# Fitting a minibinder to the strands and helices of a CarD-like protein

This site asks a binder to cover greasy side chains while satisfying the charges and hydrogen-bonding groups scattered among them. The target is a bacterial CarD-like/TRCF RNAP-interacting domain-containing protein, and the starting design is a helical minibinder of 91 residues. Every structure here is predicted, and every outcome is inferred from those models rather than measured.

Target sequence: MILTVGTKVNYPCQGPCVIGPVVKKVVEGKPTRFYHLVVLDGGGGELFVPVDKAEALGIRRLLKRSEIPKLLDQLKKAARTAGAATAKNWKQRTVDNLRLFTSGSASDLAKVVESLTDLSETKALSPSEKWTLERARKLLVCEISEVMGKTKSAVAEQLDNALKAREKRNEEAGTRSGSDSQPNQGVMRRA

Starting binder: QKFFDIMEEFLAILDEAVKEGKFDKKKLYEAYEPFEIAYYEYDPKNTILAIIAKLLVVIIDPDQSYEEKKAIYKEMREIFEDELEKAKKKQ

Modelled complex:
């Protein structure tokens, strides 16, 4: 993967960045080439990443415009297995979501949003889970905003609408499939 | 070993930033760079880099209150210690 000055990329956890000039630094006596990255969140963060490690770190070019509708459609779909995420403790969920968070895949980042949004409908999220959900949403908003040239506010609304549609589809699937098995909240009459 | 020394030094910087409730973003990223480089010499398949990158991002997040950052950081440090122990056993 060769990145030129001005190329916009996604850096896992940090979000969209723009590639600046390649710089040379001496690392343990060896001249090493680095990409200069400027984070596009308005905070002015600057990172230096070894050129030969960029792909391993999950750095990728931003999505194409044609890929954005597919990503939004993914978010709208009902969960295939209701309640499956609630079977894990929060530590295991966090480790699993960390792997998705750092894969470099926008679809994997969307899976984090889907999973934690669904979970939040039935459980209180831990502080780390709540932060992870909000961070994953923010990262998707930032990338879509950069790709489509829309404001972050407009993109956030699109994301929220997709998740609302998902919630309705989850309720409809649960209502149709779960109405027969609705547990009586059996306040059993004790003898 | 030298990787673990670099890692512990960076973690100490992060721990202090959380304890004090203040930080210098430029200095944090400057301290992160040596750890990132050392990590890729050590083991790129390990999740340790990902957890430490997340700890850094939590600290610099302008959208979280100090108390929220402390709670998030504490939980992630617990997960980090579990994952670090697993990584040491695989050496």
């Amino acid at each position: 993967m060769i990145l030129t000055v001005g190329t916009k990329v996604n850096y896992p956890c940090q979000g969209p960045c723009v590639i600046g000039p390649v710089v040379k630094k001496v690392v343990e006596g060896k001249p090493t080439r680095f990409y200069h990255l400027v984070v596009l969140d308005g905070g002015g963060g600057e990172l230096f990443v070894p050129v030969d490690k960029a792909e391993a770190l999950g750095i990728r070019r931003l999505l194409k415009r044609s890929e954005i509708p597919k990503l939004l459609d993914q978010l709208k779909k009902a969960a295939r297995t209701a309640g499956a995420a609630t079977a894990k403790n929060w530590k295991q969920r966090t480790v699993d979501n960390l792997r998705l968070f750092t894969s470099g895949s926008a679809s994997d980042l969307a899976k984090v949003v889907e999973s934690l949004t669904d979970l939040s409908e039935t459980k209180a999220l831990s502080p780390s889970e709540k932060w992870t959900l909000e961070r994953a949403r923010k990262l998707l908003v930032c990338e879509i905003s950069e790709v489509m040239g829309k404001t972050k506010s407009a993109v956030a609304e699109q994301l929220d609408n997709a998740l609302k549609a998902r919630e309705k589809r989850n309720e409809e699937a649960g209502t149709r499939s779960g109405s027969d098995s609705q547990p009586n909240q059996g306040v059993m009459r004790r003898a | 070993q030298k990787f673990f020394d670099i890692m512990e030094e960076f973690l100490a910087i992060l721990d202090e930033a959380v304890k004090e409730g203040k930080f210098d973003k430029k200095k944090l990223y400057e301290a992160y760079e040596p750890f990132e480089i050392a990590y890729y010499e050590y083991d790129p398949k390990n999740t340790i880099l990902a957890i430490i990158a997340k700890l850094l991002v939590v600290i610099i997040d302008p959208d979280q209150s100090y108390e929220e950052k402390k709670a998030i950081y504490k939980e992630m440090r617990e997960i980090f210690e579990d994952e670090l122990e697993k990584a040491k056993k695989k050496q």

Binder helix 2 lies mainly against the target's strands, while helices 3 and 4 meet its helices. Each variant is built on the baseline, the best design so far, and compared with it.

## 1. What does Y32R do beside the strands?

Binder Y32, on helix 2, only grazes target Y11. With arginine there, the variant comes out ahead in the prediction and becomes the baseline. R32 hydrogen-bonds to the backbone of target F48, suggesting that a long, flexible donor reaches a partner the tyrosine misses.

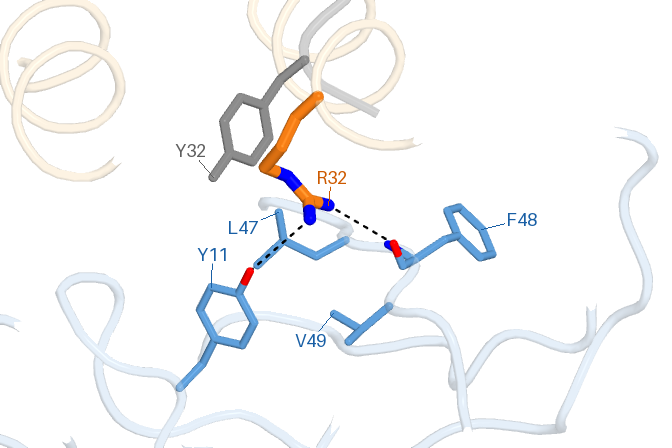
Y32R, with the old side chain gray, the new one orange, and target Y11, L47, F48 and V49 blue. The close-ups each come from a single predicted structure, whose polar contacts are dashed; only those that persist from model to model count as bonds in the text.

## 2. How do Y39K and I60L fare together?

The binder's loop residue Y39 makes a backbone hydrogen bond to target K53, and I60 on helix 3 brushes target Q14. The pair comes out behind in the prediction. K39 rests against target L57 without that bond, and L60 has no lasting contact. Either loss could be responsible.

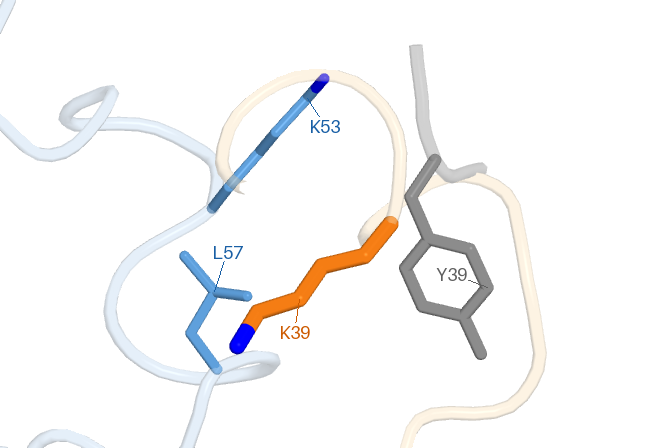
Y39K beside target K53 and L57.

## 3. What happens when K54F puts a ring on helix 3?

Binder K54 lies against target L98 and W131 and hydrogen-bonds to S128 and T132. The prediction puts this variant behind. F54 keeps the nonpolar contacts and adds target F101, but cannot make either bond, which probably outweighs the extra packing.

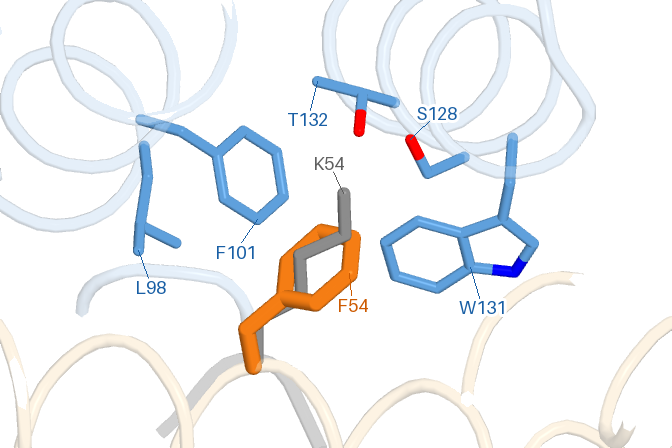
K54F among target L98, F101, S128, W131 and T132.

## 4. What comes of pairing K45L with A53K?

On binder helix 3, K45 skims target R99 and A53 has no regular partner. This variant comes out ahead in the prediction, so both substitutions join Y32R in the baseline.

L45 makes no stable contact, while binder K53 lightly meets target C13, L57 and T102. Elsewhere, binder Y29 gains contact with target G45, and the backbone of binder I37 bonds to target K53. The overall fit may be better, but neither substitution can be credited alone.

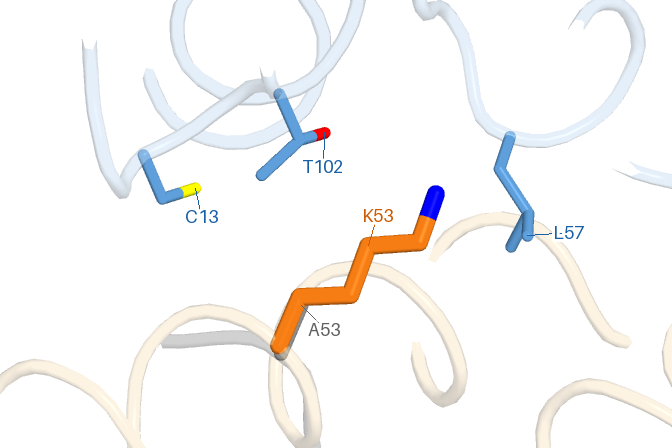
A53K near target C13, L57 and T102.

## 5. How does K54F combine with I79V?

Binder K54 still bonds to target S128 and T132, and I79 on helix 4 touches target W90 and T94. In the prediction, the combination falls far behind. V79 keeps both neighbors, but F54 loses its bonds and binder Y29 leaves target Q14 and G45. The missing polar contacts are a plausible cause.

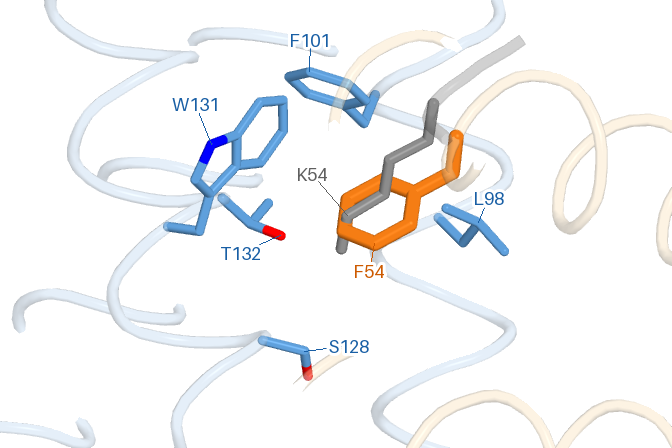
K54F with target L98, F101, S128, W131 and T132.

## 6. What does K54F alone do on this baseline?

Only binder K54, the partner of target S128 and T132, changes here. The variant lands far behind in the prediction. F54 again trades those bonds for contact with target F101, the binder shifts position, and its Y29 parts from target Q14. A large setback therefore does not require I79V.

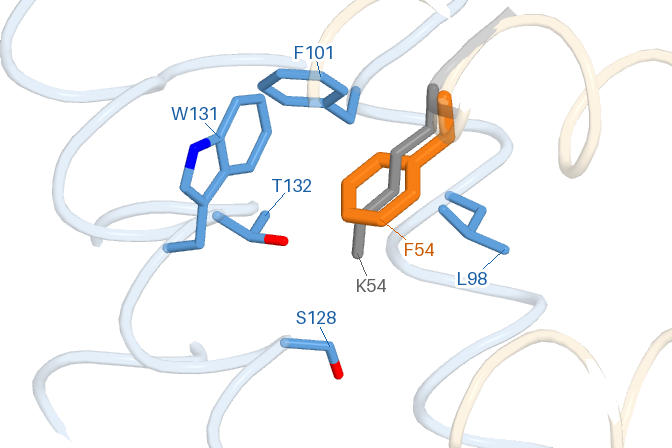
K54F facing target L98, F101, S128, W131 and T132.

## 7. Does E83N change anything?

Binder E83, on helix 4, has no consistent target contact in the baseline. The variant comes out about level in the prediction and is not kept. N83 just reaches target V95, so the charge here seems to matter little.

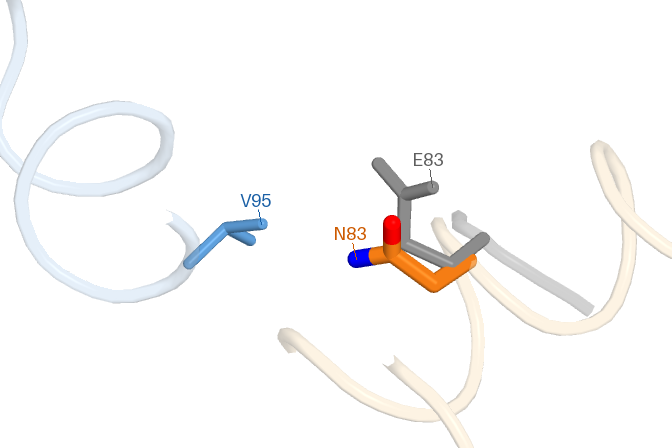
E83N beside target V95.

## 8. What if E33N accompanies K54F?

Binder E33 on helix 2 forms a salt bridge with target K25 and leans on F34, while binder K54 bonds to target S128 and T132. Together the substitutions come out far behind in the prediction. N33 loses both partners, and F54 touches S128 without bonding. Since K54F is so costly alone, the share due to E33N is unclear.

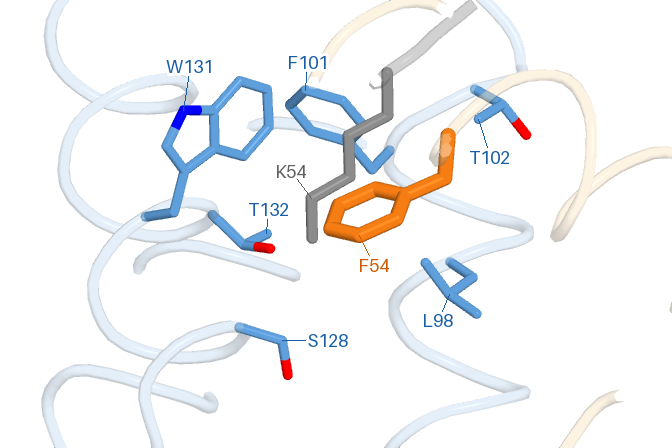
K54F amid target L98, F101, T102, S128, W131 and T132.

## 9. Where do E33N and I51F leave the design?

Binder E33 pairs with target K25, and I51 on helix 3 sits against target L98. The predicted result is far behind the baseline. The shorter, neutral N33 gives up the salt bridge, and F51 only grazes L98 despite its size. Lost charge pairing and a poorer shape match could both contribute.

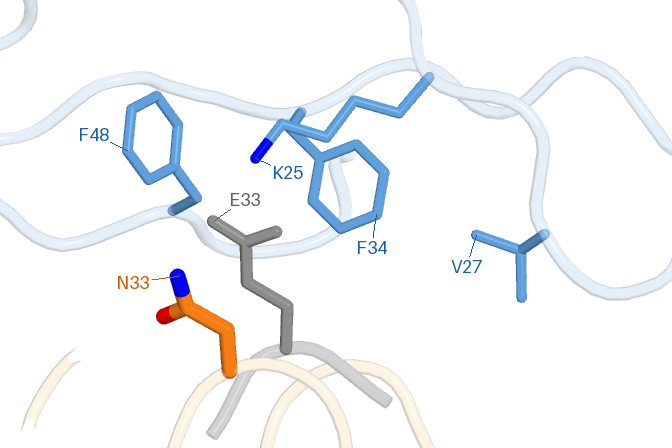
E33N with target K25, V27, F34 and F48.

## 10. What follows from K53H and D61E?

Binder K53 lightly contacts target C13, L57 and T102, and the binder's loop residue D61 hydrogen-bonds to target W131. This variant trails far behind in the prediction. H53 settles against target Y11 and C13, while E61 swaps the W131 bond for a salt bridge with target R135. The binder also moves and its Y29 loses target Q14, so the new contacts may cost the wider fit.

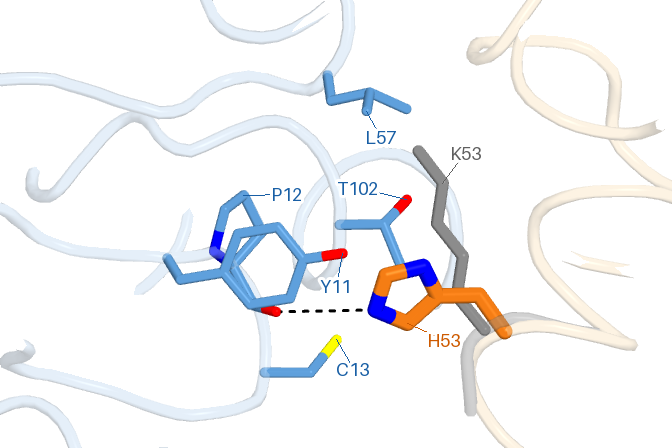
K53H near target Y11, P12, C13, L57 and T102.

## 11. How does helix 4 respond to M76Q?

Binder M76 makes glancing contact with target T94 and S128. Glutamine comes out far behind in the prediction. Q76 gains a hydrogen bond to S128, but binder R32 loses its bond to target F48, and binder Y29 loses packing. One local bond apparently cannot repay the losses along the strands.

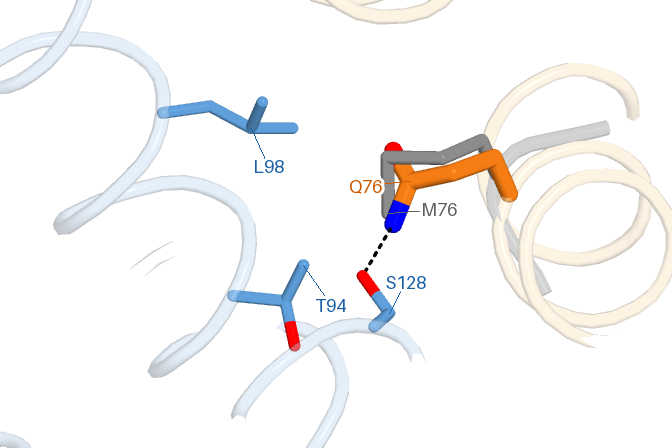
M76Q beside target T94, L98 and S128.

## 12. What difference do E36D and V57I make?

Binder E36 on helix 2 bonds to target Y11 and touches P50 and L57. Binder V57 on helix 3 meets target C13, W131 and R135. The prediction places the pair far behind. D36 has no persistent contact, probably because it is a carbon shorter, and I57 exchanges target R135 for Q14. Their effects cannot be separated.

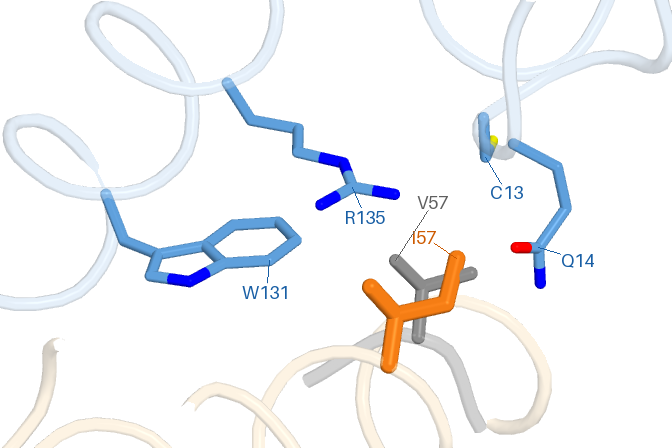
V57I among target C13, Q14, W131 and R135.

## 13. What about E8K with I51L?

Binder E8 on helix 1 has no settled target contact, while I51 touches target L98. The variant ends up far behind in the prediction. K8 still has no partner and L51 still meets L98, so the contacts do not explain the result.

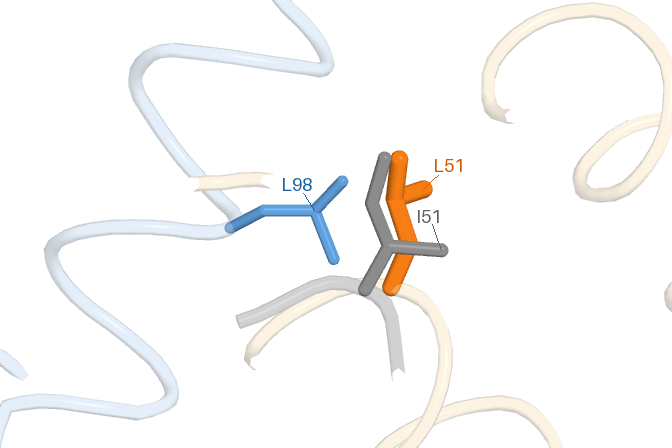
I51L next to target L98.

## 14. How do P34R and M76H play out?

Binder P34 on helix 2 skims target V27 and E28, as binder M76 does target T94 and S128. These substitutions come out behind in the prediction. R34 forms a salt bridge with E28, and H76 makes only faint contacts. Binder Y29 loses target Q14 and G45, which may outweigh the new charge pair.

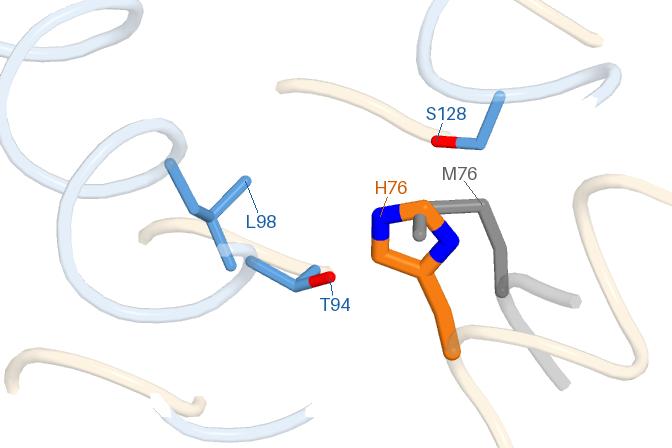
M76H with target T94, L98 and S128.

## 15. What is the effect of R32K plus A71I?

Binder R32 lies along target L47 and bonds to the F48 backbone, while A71 on helix 4 touches target P127. In the prediction, this pair comes out far behind. I71 keeps its contact, but K32 merely brushes target E46 and L47. Lysine may lack the reach and geometry of arginine, though A71I could also contribute.

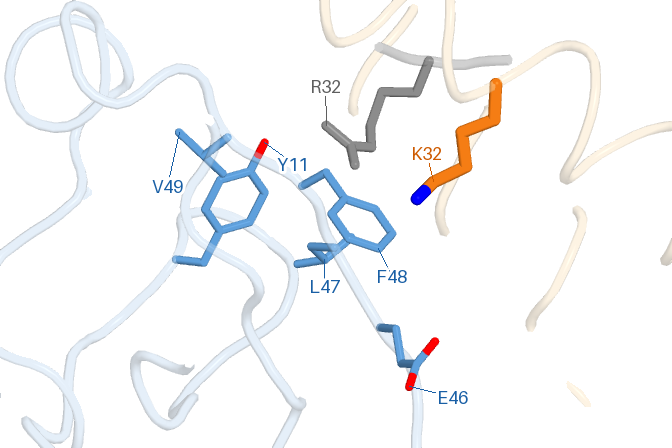
R32K beside target Y11, E46, L47, F48 and V49.

## 16. What does Q64T do in the loop?

Binder Q64, between helices 3 and 4, rests on target W131. Threonine puts the variant far behind in the prediction. T64 keeps that contact and adds a hydrogen bond to W131, but binder R32 loses its bond to target F48 and binder Y29 loses packing. The shorter side chain may alter how the whole binder sits.

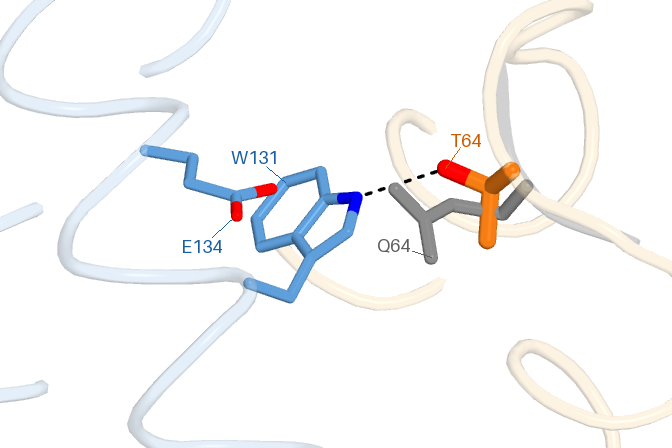
Q64T near target W131 and E134.

## What this target wants from a binder

The best design is variant 4, carrying Y32R, K45L and A53K. It comes out far ahead of the start in the prediction, with a confidently modelled interface.

Final binder: QKFFDIMEEFLAILDEAVKEGKFDKKKLYEAREPFEIAYYEYDPLNTILAIIKKLLVVIIDPDQSYEEKKAIYKEMREIFEDELEKAKKKQ

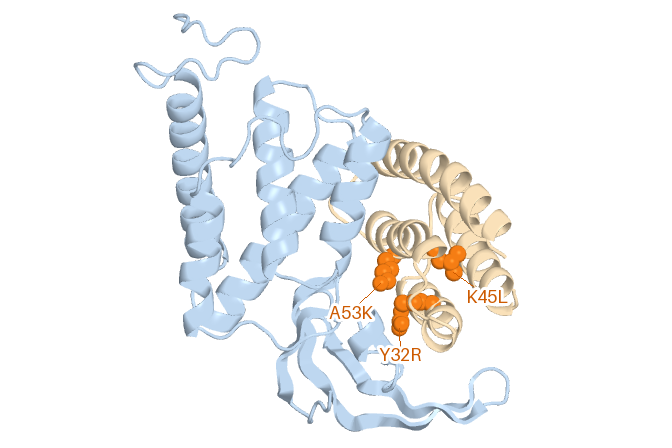
The final complex, with the target pale blue, the binder pale orange, and side chains that differ from the start as orange spheres.

On helix 2, the predictions favor long polar side chains: R32 for the target's F48 backbone, E33 for its K25 and E36 for its Y11. Only the arginine's benefit is isolated by a single substitution. Binder Y29 is never replaced, but its contact with target Q14 weakens or vanishes in many variants that fall behind.

Against the target's helices, the predictions favor lysine at binder position 54, whose carbon chain suits target L98 and W131 while its amine can bond to S128 and T132. The binder's nonpolar V57, V58 and I72 surround W131, joined by its polar D61 and Q64. Acidic side chains answer the nearby lysines, with binder D63 meeting target K138 and binder E78 and D82 meeting target K91.

The predictions disfavor phenylalanine at binder position 54, glutamine at 76 and threonine at 64. More broadly, they favor keeping both strands and helices engaged over adding a hydrogen bond or salt bridge while contacts elsewhere come loose.